User: The target is the DUF4139 domain-containing protein from Mucilaginibacter, and the binder is an 82-residue minibinder.
Target sequence: MKKYLFIALMLISRLCFSQPVDINTRPAFELKLFVSDSNFYKAAMPATSYVIQNKIIQIFPGEEIFIEADIVKDSLVNLKRVSAIVSKKKTLTISFTQISEGKAHKQMELRVSNPFSKNLEYSAQMNLMKQKRWVKTDVLPVRAGIQSFEFWPDVITTMALSDLYLKD
Starting binder sequence, the first template: ESVYEVPVPIDGPVIDAKAELKGNKLIVKAFYKKPGSDEEILIRAIRDVDDDYDPNKIHLYQKGNELYAELKLKKGAKKKKQ

Predicted structure:
């Protein structure tokens, strides 16, 4: 009786601590973007990572993500997608959105929140719908403790952010 | 049309704004402080422009919740159709 209670508690313990869902994997989805009143872009997207090799942040339109980072010699390392902000001082908030007027595309909006006490610098690439390729884009440093917005006139299917570091 | 609307993501006065033309791209940078808050926001917006505008004749102004850039054609340039 007592031995079975102990075993049952251990089994219940395991059930309560079931394996976490892999939150770094975005499930397959349909990307839909407005182009004009009579046209839209559709693509079936396979399951993909939010963070690639702990270094590259990939974000699609309609998403808001939280990325924890460690700081080593002013470089952001060990980038990790988290489901909620727990460590405010090391978690970036990033969102990417299509802004439309009705069904007509107007612009793409990238928002980056910098929780650090130094300016955040990063590189950005965007996948252009019309050109069907990745291109480099200039972006501003995000000043310490604020958020920045970047707006592009292009229809952008994906943003990739990389080489994140802090600078005075 | 020689006036371009630049997005303003939140209500509030623009503290500082600058614009430049690089080819057929109008690039506007603006700094906002949300009224009643310590939140500061930096904005960079890029717009396509079709005509040959003078990069030294850019006038930025705010009207309501929107930021506008007024551009003037280069000497001798004609507005393009479409």
């Amino acid at each position: 009786m007592k031995k079975y209670l102990f075993i049952a508690l251990m089994l219940i313990s395991r059930l309560c601590f079931s394996q976490p869902v892999d939150i770094n994997t975005r499930p397959a989805f349909e990307l839909k973007l407005f182009v004009s009143d009579s046209n839209f872009y559709k693509a079936a997207m396979p399951a993909t990572s939010y963070v690639i090799q702990n270094k590259i942040i990939q974000i699609f339109p309609g998403e808001e993500i939280f990325i924890e980072a460690d700081i080593v010699k002013d470089s952001l390392v060990n980038l990790k997608r988290v489901s909620a902000i727990v460590s405010k001082k090391k978690t970036l908030t990033i969102s990417f959105t299509q802004i439309s007027e009705g069904k007509a595309h107007k612009q793409m909006e990238l928002r980056v929140s910098n929780p650090f006490s130094k300016n955040l610098e990063y590189s950005a690439q965007m996948n252009l719908m019309k050109q069907k390729r990745w291109v480099k884009t200039d972006v501003l440093p995000v000043r310490a403790g604020i958020q920045s917005f970047e707006f592009w006139p292009d229809v952008i299917t994906t943003m990739a952010l990389s080489d994140l570091y802090l600078k005075d | 049309e020689s006036v371009y609307e630049v997005p303003v993501p939140i209500d509030g006065p623009v503290i500082d704004a600058k614009a430049e033309l690089k080819g057929n791209k109008l690039i506007v940078k603006a700094f906002y402080k949300k009224p009643g808050s310590d939140e500061e926001i930096l904005i960079r917006a890029i717009r396509d422009v079709d005509d040959d505008y003078d990069p030294n004749k850019i006038h930025l102004y705010q009207k309501g919740n929107e930021l506008y850039a007024e551009l003037k054609l280069k000497k001798g340039a004609k507005k393009k159709k479409q």
The structures here are computed models, and the verdicts come from predicted interface scores, not from measured affinities. Take the binder's arginine 44 to glutamate, in the fourth strand. How does that mutant fare?

Model: It is strongly disfavored by the calculation, so the template stays as it is. In the template, the binder's Arg44 forms a salt bridge with the target's Glu150, hydrogen-bonds to the backbone of the target's Asp138, and packs on Asp138, Leu140 and Glu150. Its own backbone pairs with the target's Phe149 and Phe151. With Glu44, the predicted complex is too uncertain for its contacts to be read. The likely reason is charge: a negative side chain now faces two acidic target residues.

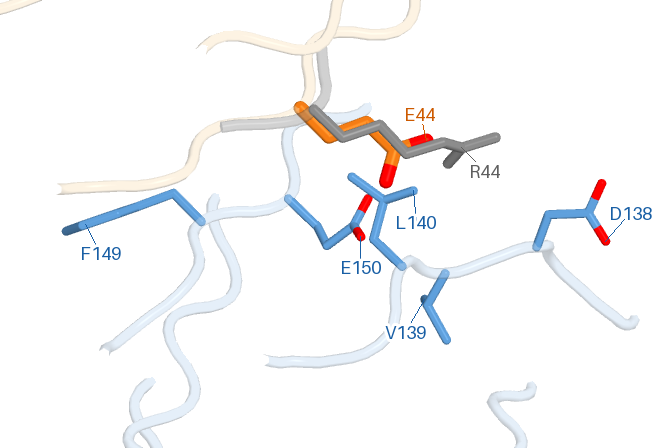
Arginine 44 to glutamate, laid onto the earlier design's pose, with the old side chain in gray, the new one in orange and target residues including Asp138, Leu140 and Glu150 in blue. In every panel, a dashed line is a polar contact in that particular model; a bond that most other predictions lack is treated as absent in the text.

User: Next, three edits together: proline 9 to glutamate in the first strand, with glutamate 40 to arginine and isoleucine 41 to methionine in the fourth. What is the verdict?

Model: No real change is predicted, and the template is kept. The binder's Pro9 packed on the target's Phe149, while Glu9 has no lasting contact. Arg40 only grazes the target's Ile146 and Gln147, where Glu40 had packed on Ile146. Met41 still packs on Phe149 and adds Gln147. Elsewhere, the binder's Phe31 and Glu39 lose their contacts with the target's Arg143 and Gln147. One inference is that flexible, greasy methionine makes up for some of these losses, but the edits came together and can't be scored separately.

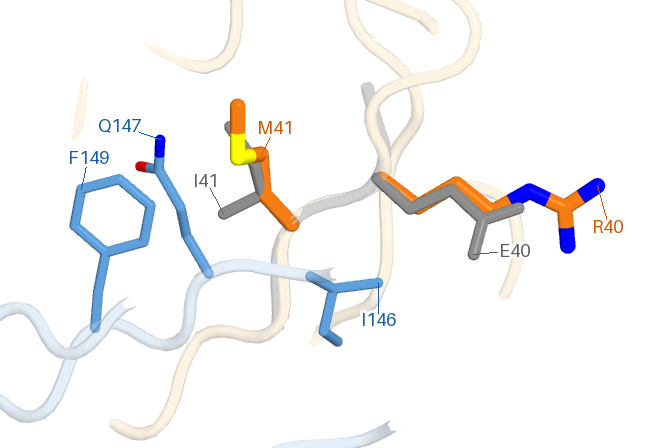
Isoleucine 41 to methionine and glutamate 40 to arginine, near the target's Ile146, Gln147 and Phe149.

User: Another triple mutant: proline 7 to alanine in the first strand, plus glutamate 40 to aspartate and isoleucine 41 to leucine in the fourth. Is it expected to help or hurt?

Model: It is expected to hurt, and badly, so none of the three is carried forward. In the template, the binder's Pro7 packs on the target's Gln107 and Phe151, Glu40 on Ile146, and Ile41 on Phe149. The mutant gives no trustworthy model of the complex, so the new contacts are unknown. Alanine and aspartate are both smaller than the residues they replace, which may cost contact, but nothing here shows which edit does the damage.

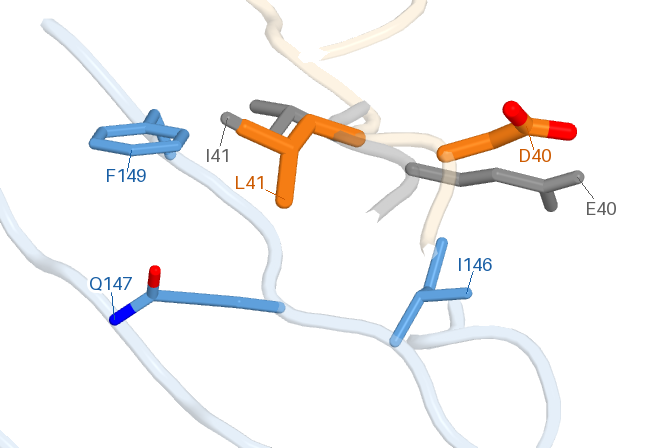
Isoleucine 41 to leucine and glutamate 40 to aspartate, with the target's Ile146, Gln147 and Phe149.

User: Now a single edit near the end of the fourth strand, isoleucine 46 to valine. What does it do?

Model: It brings a predicted gain, and Val46 joins the template. The binder's Ile46 packed on the target's Pro153, with its backbone hydrogen-bonded to Phe151. Val46 keeps both contacts and also packs on the target's Trp152. Against that, the binder's Pro7 loses its packing on Gln107 and Phe151. Valine's slightly smaller side chain may simply sit better against Trp152 and Pro153, though the contacts alone, some won and some lost, don't settle why the mutant comes out ahead.

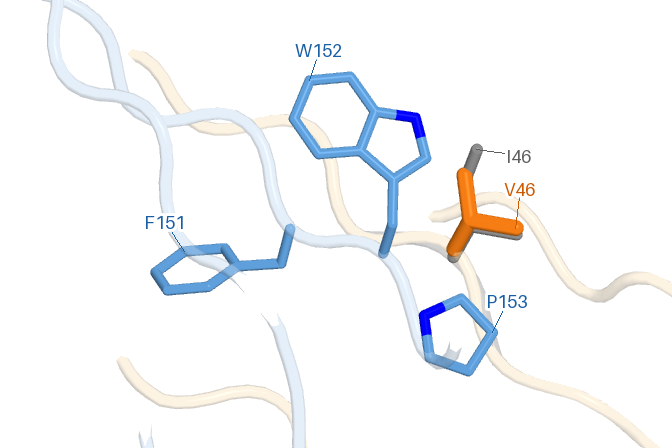
Isoleucine 46 to valine, beside the target's Phe151, Trp152 and Pro153.

User: Back to position 44, this time arginine to phenylalanine. Does an aromatic side chain work there?

Model: Not according to the prediction: binding is expected to weaken greatly, and Arg44 stays in the template. The salt bridge with the target's Glu150 and the hydrogen bond to the backbone of Asp138 both depend on the arginine side chain. Phenylalanine is large enough to cover a surface but has no charge to offer those acidic residues, which probably explains the drop. The modelled complex is again too unsure to show what Phe44 would touch.

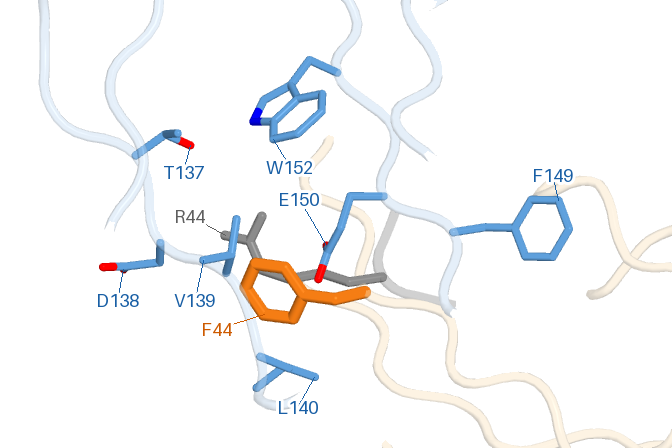
Arginine 44 to phenylalanine, with target residues including Asp138, Leu140, Glu150 and Trp152.

User: And the new Val46, trimmed further: valine 46 to alanine?

Model: That is a large predicted loss, and the template keeps valine. Val46 packs on the target's Trp152 and Pro153 while its backbone bonds to Phe151. Alanine is still nonpolar but much smaller, so it probably leaves this patch poorly covered. That remains an inference, because the mutant's pose is not reliable enough to compare contact by contact.

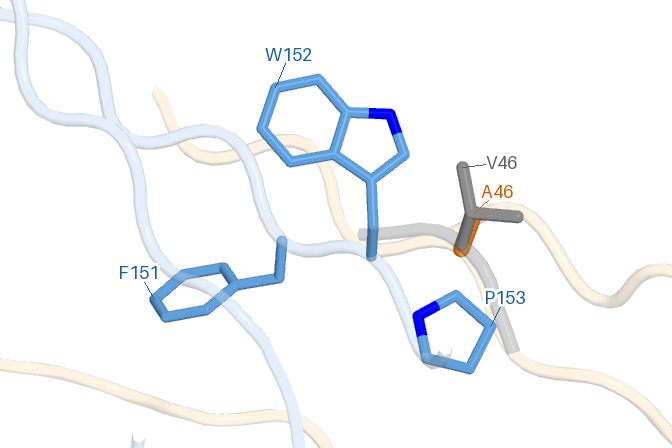
Valine 46 to alanine, near the target's Phe151, Trp152 and Pro153.

User: Consider leucine 42 to glutamine, which puts a polar side chain in the middle of the fourth strand. What is the result?

Model: The mutant is strongly favored by the calculation and becomes the template. The binder's Leu42 packed on the target's Leu140 and Ser148, and its backbone paired with Gln147 and Phe149. Gln42 keeps all of that, packs on Ile146 too, and adds side-chain hydrogen bonds to Ser148 and to the backbone of Pro141 and Arg143. The binder's Pro9 also regains its packing on Phe149. The likely reason is polarity: glutamine can satisfy polar groups on the target that leucine could only cover.

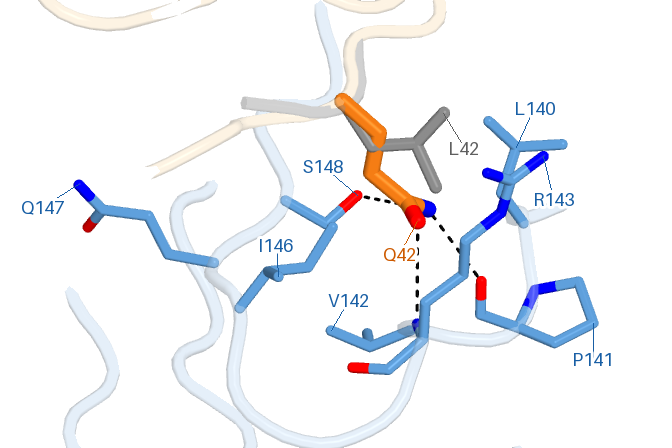
Leucine 42 to glutamine, with the target's Leu140, Pro141, Arg143, Ile146 and Ser148 among the residues drawn.

User: One residue along, isoleucine 43 to valine. Better or worse?

Model: Neither; the two are predicted to be about equal, and Ile43 stays for now. In the template, the binder's Ile43 packs on the target's Phe149 and Phe151. Val43 keeps Phe151 but loses Phe149, and the binder's Pro9 lets go of Phe149 as well. Both side chains are greasy and similar in shape, so the contact with Phe151 may be the part that matters.

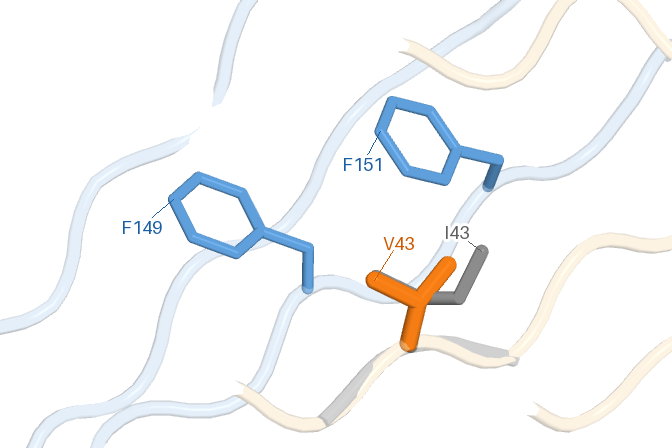
Isoleucine 43 to valine, facing the target's Phe149 and Phe151.

User: Three edits in the fourth strand: glutamate 40 to aspartate, glutamine 42 to proline and arginine 44 to glutamate. How does the combination do?

Model: It is predicted to diminish binding severely, and the template is unchanged. At stake are Gln42's hydrogen bonds to the target's Ser148, Pro141 and Arg143, and Arg44's salt bridge with Glu150. Glu40 has only a marginal contact with Ile146 and Gln147. No dependable pose comes out for the mutant. Arginine 44 to glutamate was already very damaging alone, so it could account for much of this; proline, which fits poorly in a paired strand, may add to it, but its share isn't isolated.

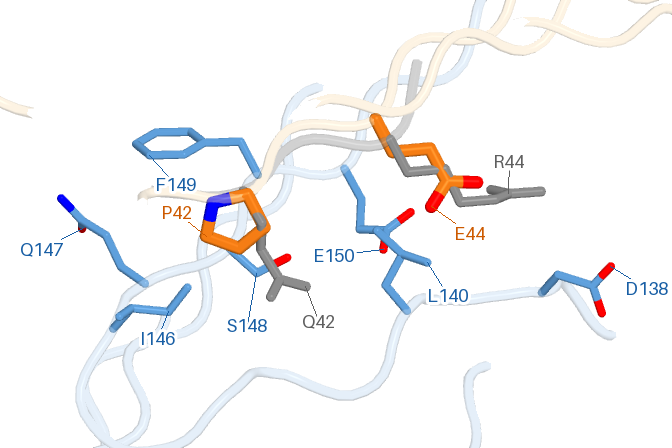
Arginine 44 to glutamate and glutamine 42 to proline, laid onto the earlier design's pose, with target residues including Asp138, Ser148 and Glu150.

User: In the third strand, what about phenylalanine 31 to tyrosine?

Model: The calculation sees practically no difference, so Phe31 is retained. The binder's Phe31 packs on the target's Arg143, and Tyr31 does the same. The two share an aromatic ring, which is probably what rests against the arginine; tyrosine's extra hydroxyl finds no new partner in the model.

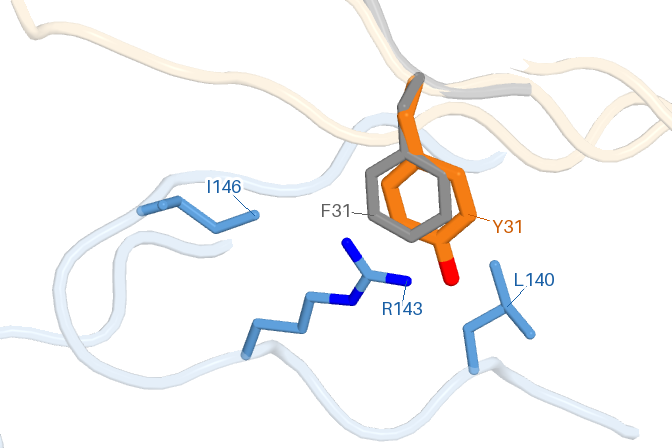
Phenylalanine 31 to tyrosine, near the target's Leu140, Arg143 and Ile146.

User: A mixed set in the fourth strand: glutamate 40 to glutamine, isoleucine 41 to leucine and valine 46 to tyrosine. What is expected?

Model: A heavy predicted loss, and all three are dropped. This time the contacts can be read. Gln40 grazes the target's Ile146 and Gln147 just as Glu40 did, and Leu41 packs on Gln147 and Phe149 just as Ile41 did. The visible change is at position 46: Tyr46 keeps its backbone bond to Phe151 and packs on Trp152, but gives up Pro153. Tyrosine may be too bulky for that spot, though losing one contact hardly explains so large a drop, and the edits weren't tested apart.

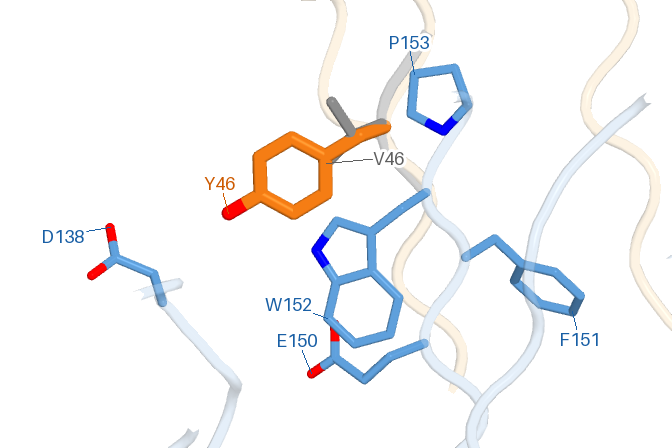
Valine 46 to tyrosine, with target residues including Phe151, Trp152 and Pro153.

User: Another triple: glutamate 40 to alanine, glutamine 42 to leucine and arginine 44 to phenylalanine. Where does it land?

Model: Far below the template, which stays put. Leucine 42 gives back the residue the starting design had, without glutamine's side-chain hydrogen bonds to the target's Ser148, Pro141 and Arg143. Phenylalanine 44 removes the charge that pairs with the target's Glu150, and that edit was already strongly disfavored by itself. Those two losses plausibly add up, but the model of this mutant is too doubtful to confirm it, and alanine 40's part can't be told from this set.

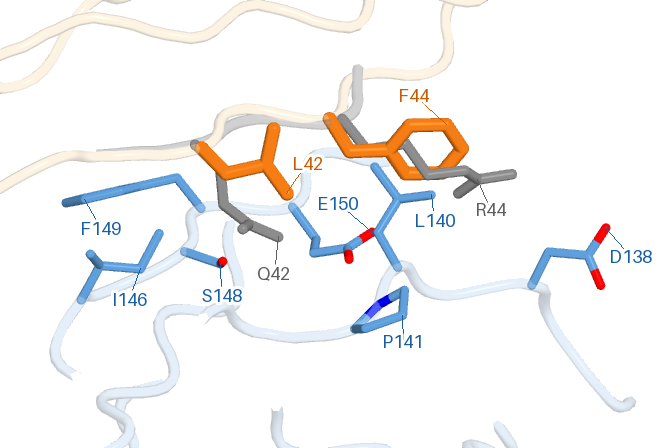
Arginine 44 to phenylalanine and glutamine 42 to leucine, near the target's Asp138, Leu140, Ser148 and Glu150.

User: Would a long, flexible, uncharged side chain serve at position 44? That is arginine 44 to methionine.

Model: It is expected to hurt a great deal, and arginine remains. Here the pose is clear enough to be instructive. Met44 still packs on the target's Leu140 and Glu150, and its backbone still pairs with Phe149 and Phe151. What disappears is the salt bridge with Glu150 and both contacts with Asp138, the hydrogen bond and the packing. The binder's Arg47 picks up a hydrogen bond to Gln107, while Pro9 loses Phe149. The natural inference is that arginine's charge, not just its length, matters here.

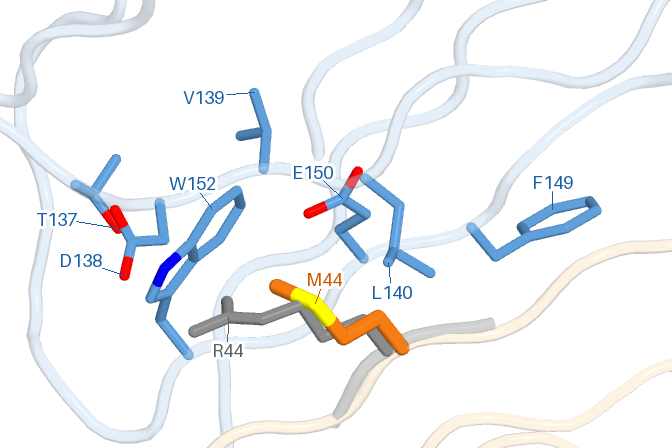
Arginine 44 to methionine, with target residues including Asp138, Leu140, Phe149 and Glu150.

User: Next door, alanine 45 to serine?

Model: No meaningful change is predicted, and Ala45 is kept. The binder's Ala45 packs on the target's Phe151, and so does Ser45. Both side chains are small, which probably explains why they are interchangeable; serine's hydroxyl gains no hydrogen bond in the model.

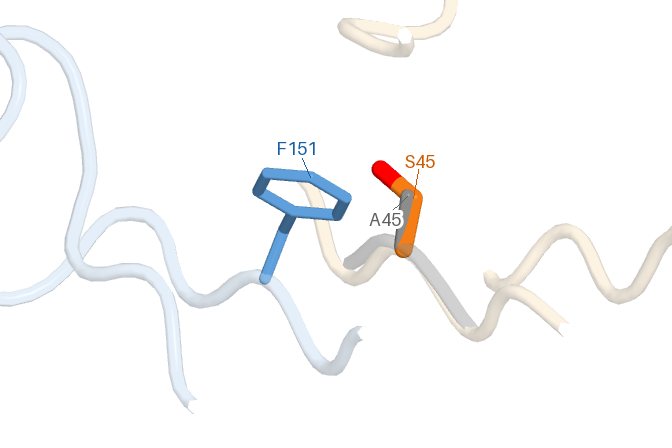
Alanine 45 to serine, against the target's Phe151.

User: Three edits again: tyrosine 4 to lysine in the first strand, with isoleucine 43 to valine and aspartate 48 to tyrosine in the fourth. What is the outcome?

Model: The set is predicted to boost binding, and all three edits enter the template. The binder's Asp48 packed on the target's Pro153; Tyr48 packs there too, reaches Asp154 and hydrogen-bonds to it. Val43 keeps Phe151 and loses Phe149, as it did alone, when it made no real difference. Position 4 has no steady contact before or after. The binder's Arg47 gains a hydrogen bond to Gln107, and Pro9 loses Phe149. Tyrosine 48 is the likeliest contributor, since it swaps a negative charge near Asp154 for an aromatic ring, but no mutant isolates it from lysine 4.

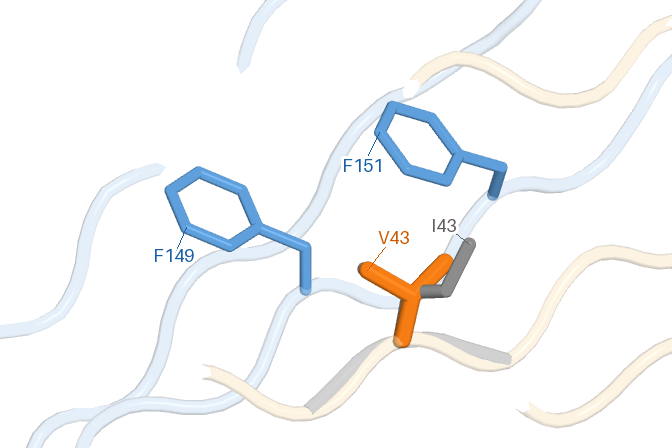
Isoleucine 43 to valine, near the target's Phe149 and Phe151.

User: And glutamate 40 to alanine by itself?

Model: It comes out about level with the template, so Glu40 stays. The binder's Glu40 has only a glancing contact with the target's Ile146 and Gln147, and Ala40 keeps just the one with Ile146. With so little at stake, removing the charge and most of the side chain probably costs little.

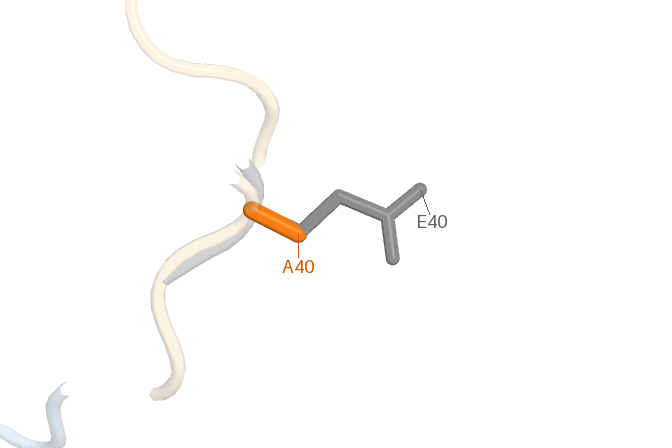
Glutamate 40 to alanine, where no target residue is close enough to be drawn.

User: Which design stands as the best, then?

Model: The one carrying lysine 4, glutamine 42, valine 43, valine 46 and tyrosine 48. It is predicted to be far better than the starting design, with a confident modelled interface.
Final binder sequence: ESVKEVPVPIDGPVIDAKAELKGNKLIVKAFYKKPGSDEEIQVRAVRYVDDDYDPNKIHLYQKGNELYAELKLKKGAKKKKQ

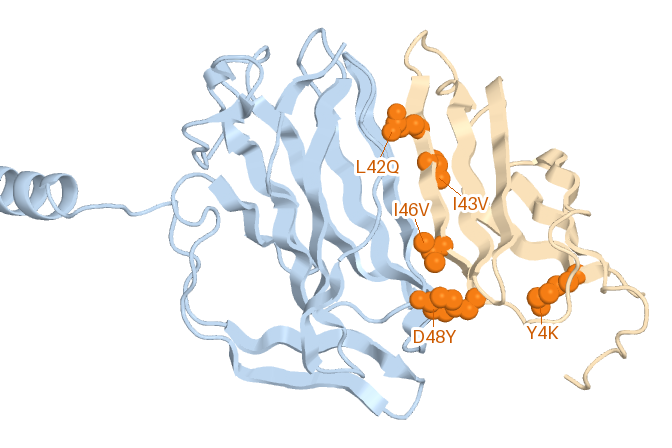
The whole final complex, with the target in pale blue, the binder in pale orange and the side chains that differ from the start as orange spheres.

User: So what does this target want from a binder?

Model: The predictions favor a fourth strand that pairs with the target's strand from Gln147 to Trp152 and also reaches the loops on either side. Position 44 carries the most weight. It calls for arginine, whose positive charge suits the target's Glu150 and Asp138; glutamate, phenylalanine and methionine were each strongly disfavored alone.

Position 42 favors glutamine, which hydrogen-bonds to the target's Ser148 and to the backbone of Pro141 and Arg143. Leucine is workable but clearly weaker, and proline appeared only in a failed combination. Position 46 wants a mid-sized greasy side chain against Trp152 and Pro153: valine beats isoleucine, alanine is far too small, and tyrosine is suspect, though it was tried only with other edits.

At position 48, tyrosine looks better than aspartate beside Pro153 and Asp154, with the doubt that it arrived in a group. Position 43 takes isoleucine or valine against Phe151, position 45 takes alanine or serine, and position 31 accepts either phenylalanine or tyrosine on Arg143. Position 40 matters little when changed to alanine alone.

Above all, avoid placing negative charge opposite Glu150 and Asp138, or giving up the arginine there for a side chain that only adds bulk. All of this is what the calculations favor; whether any of these designs binds is still unknown.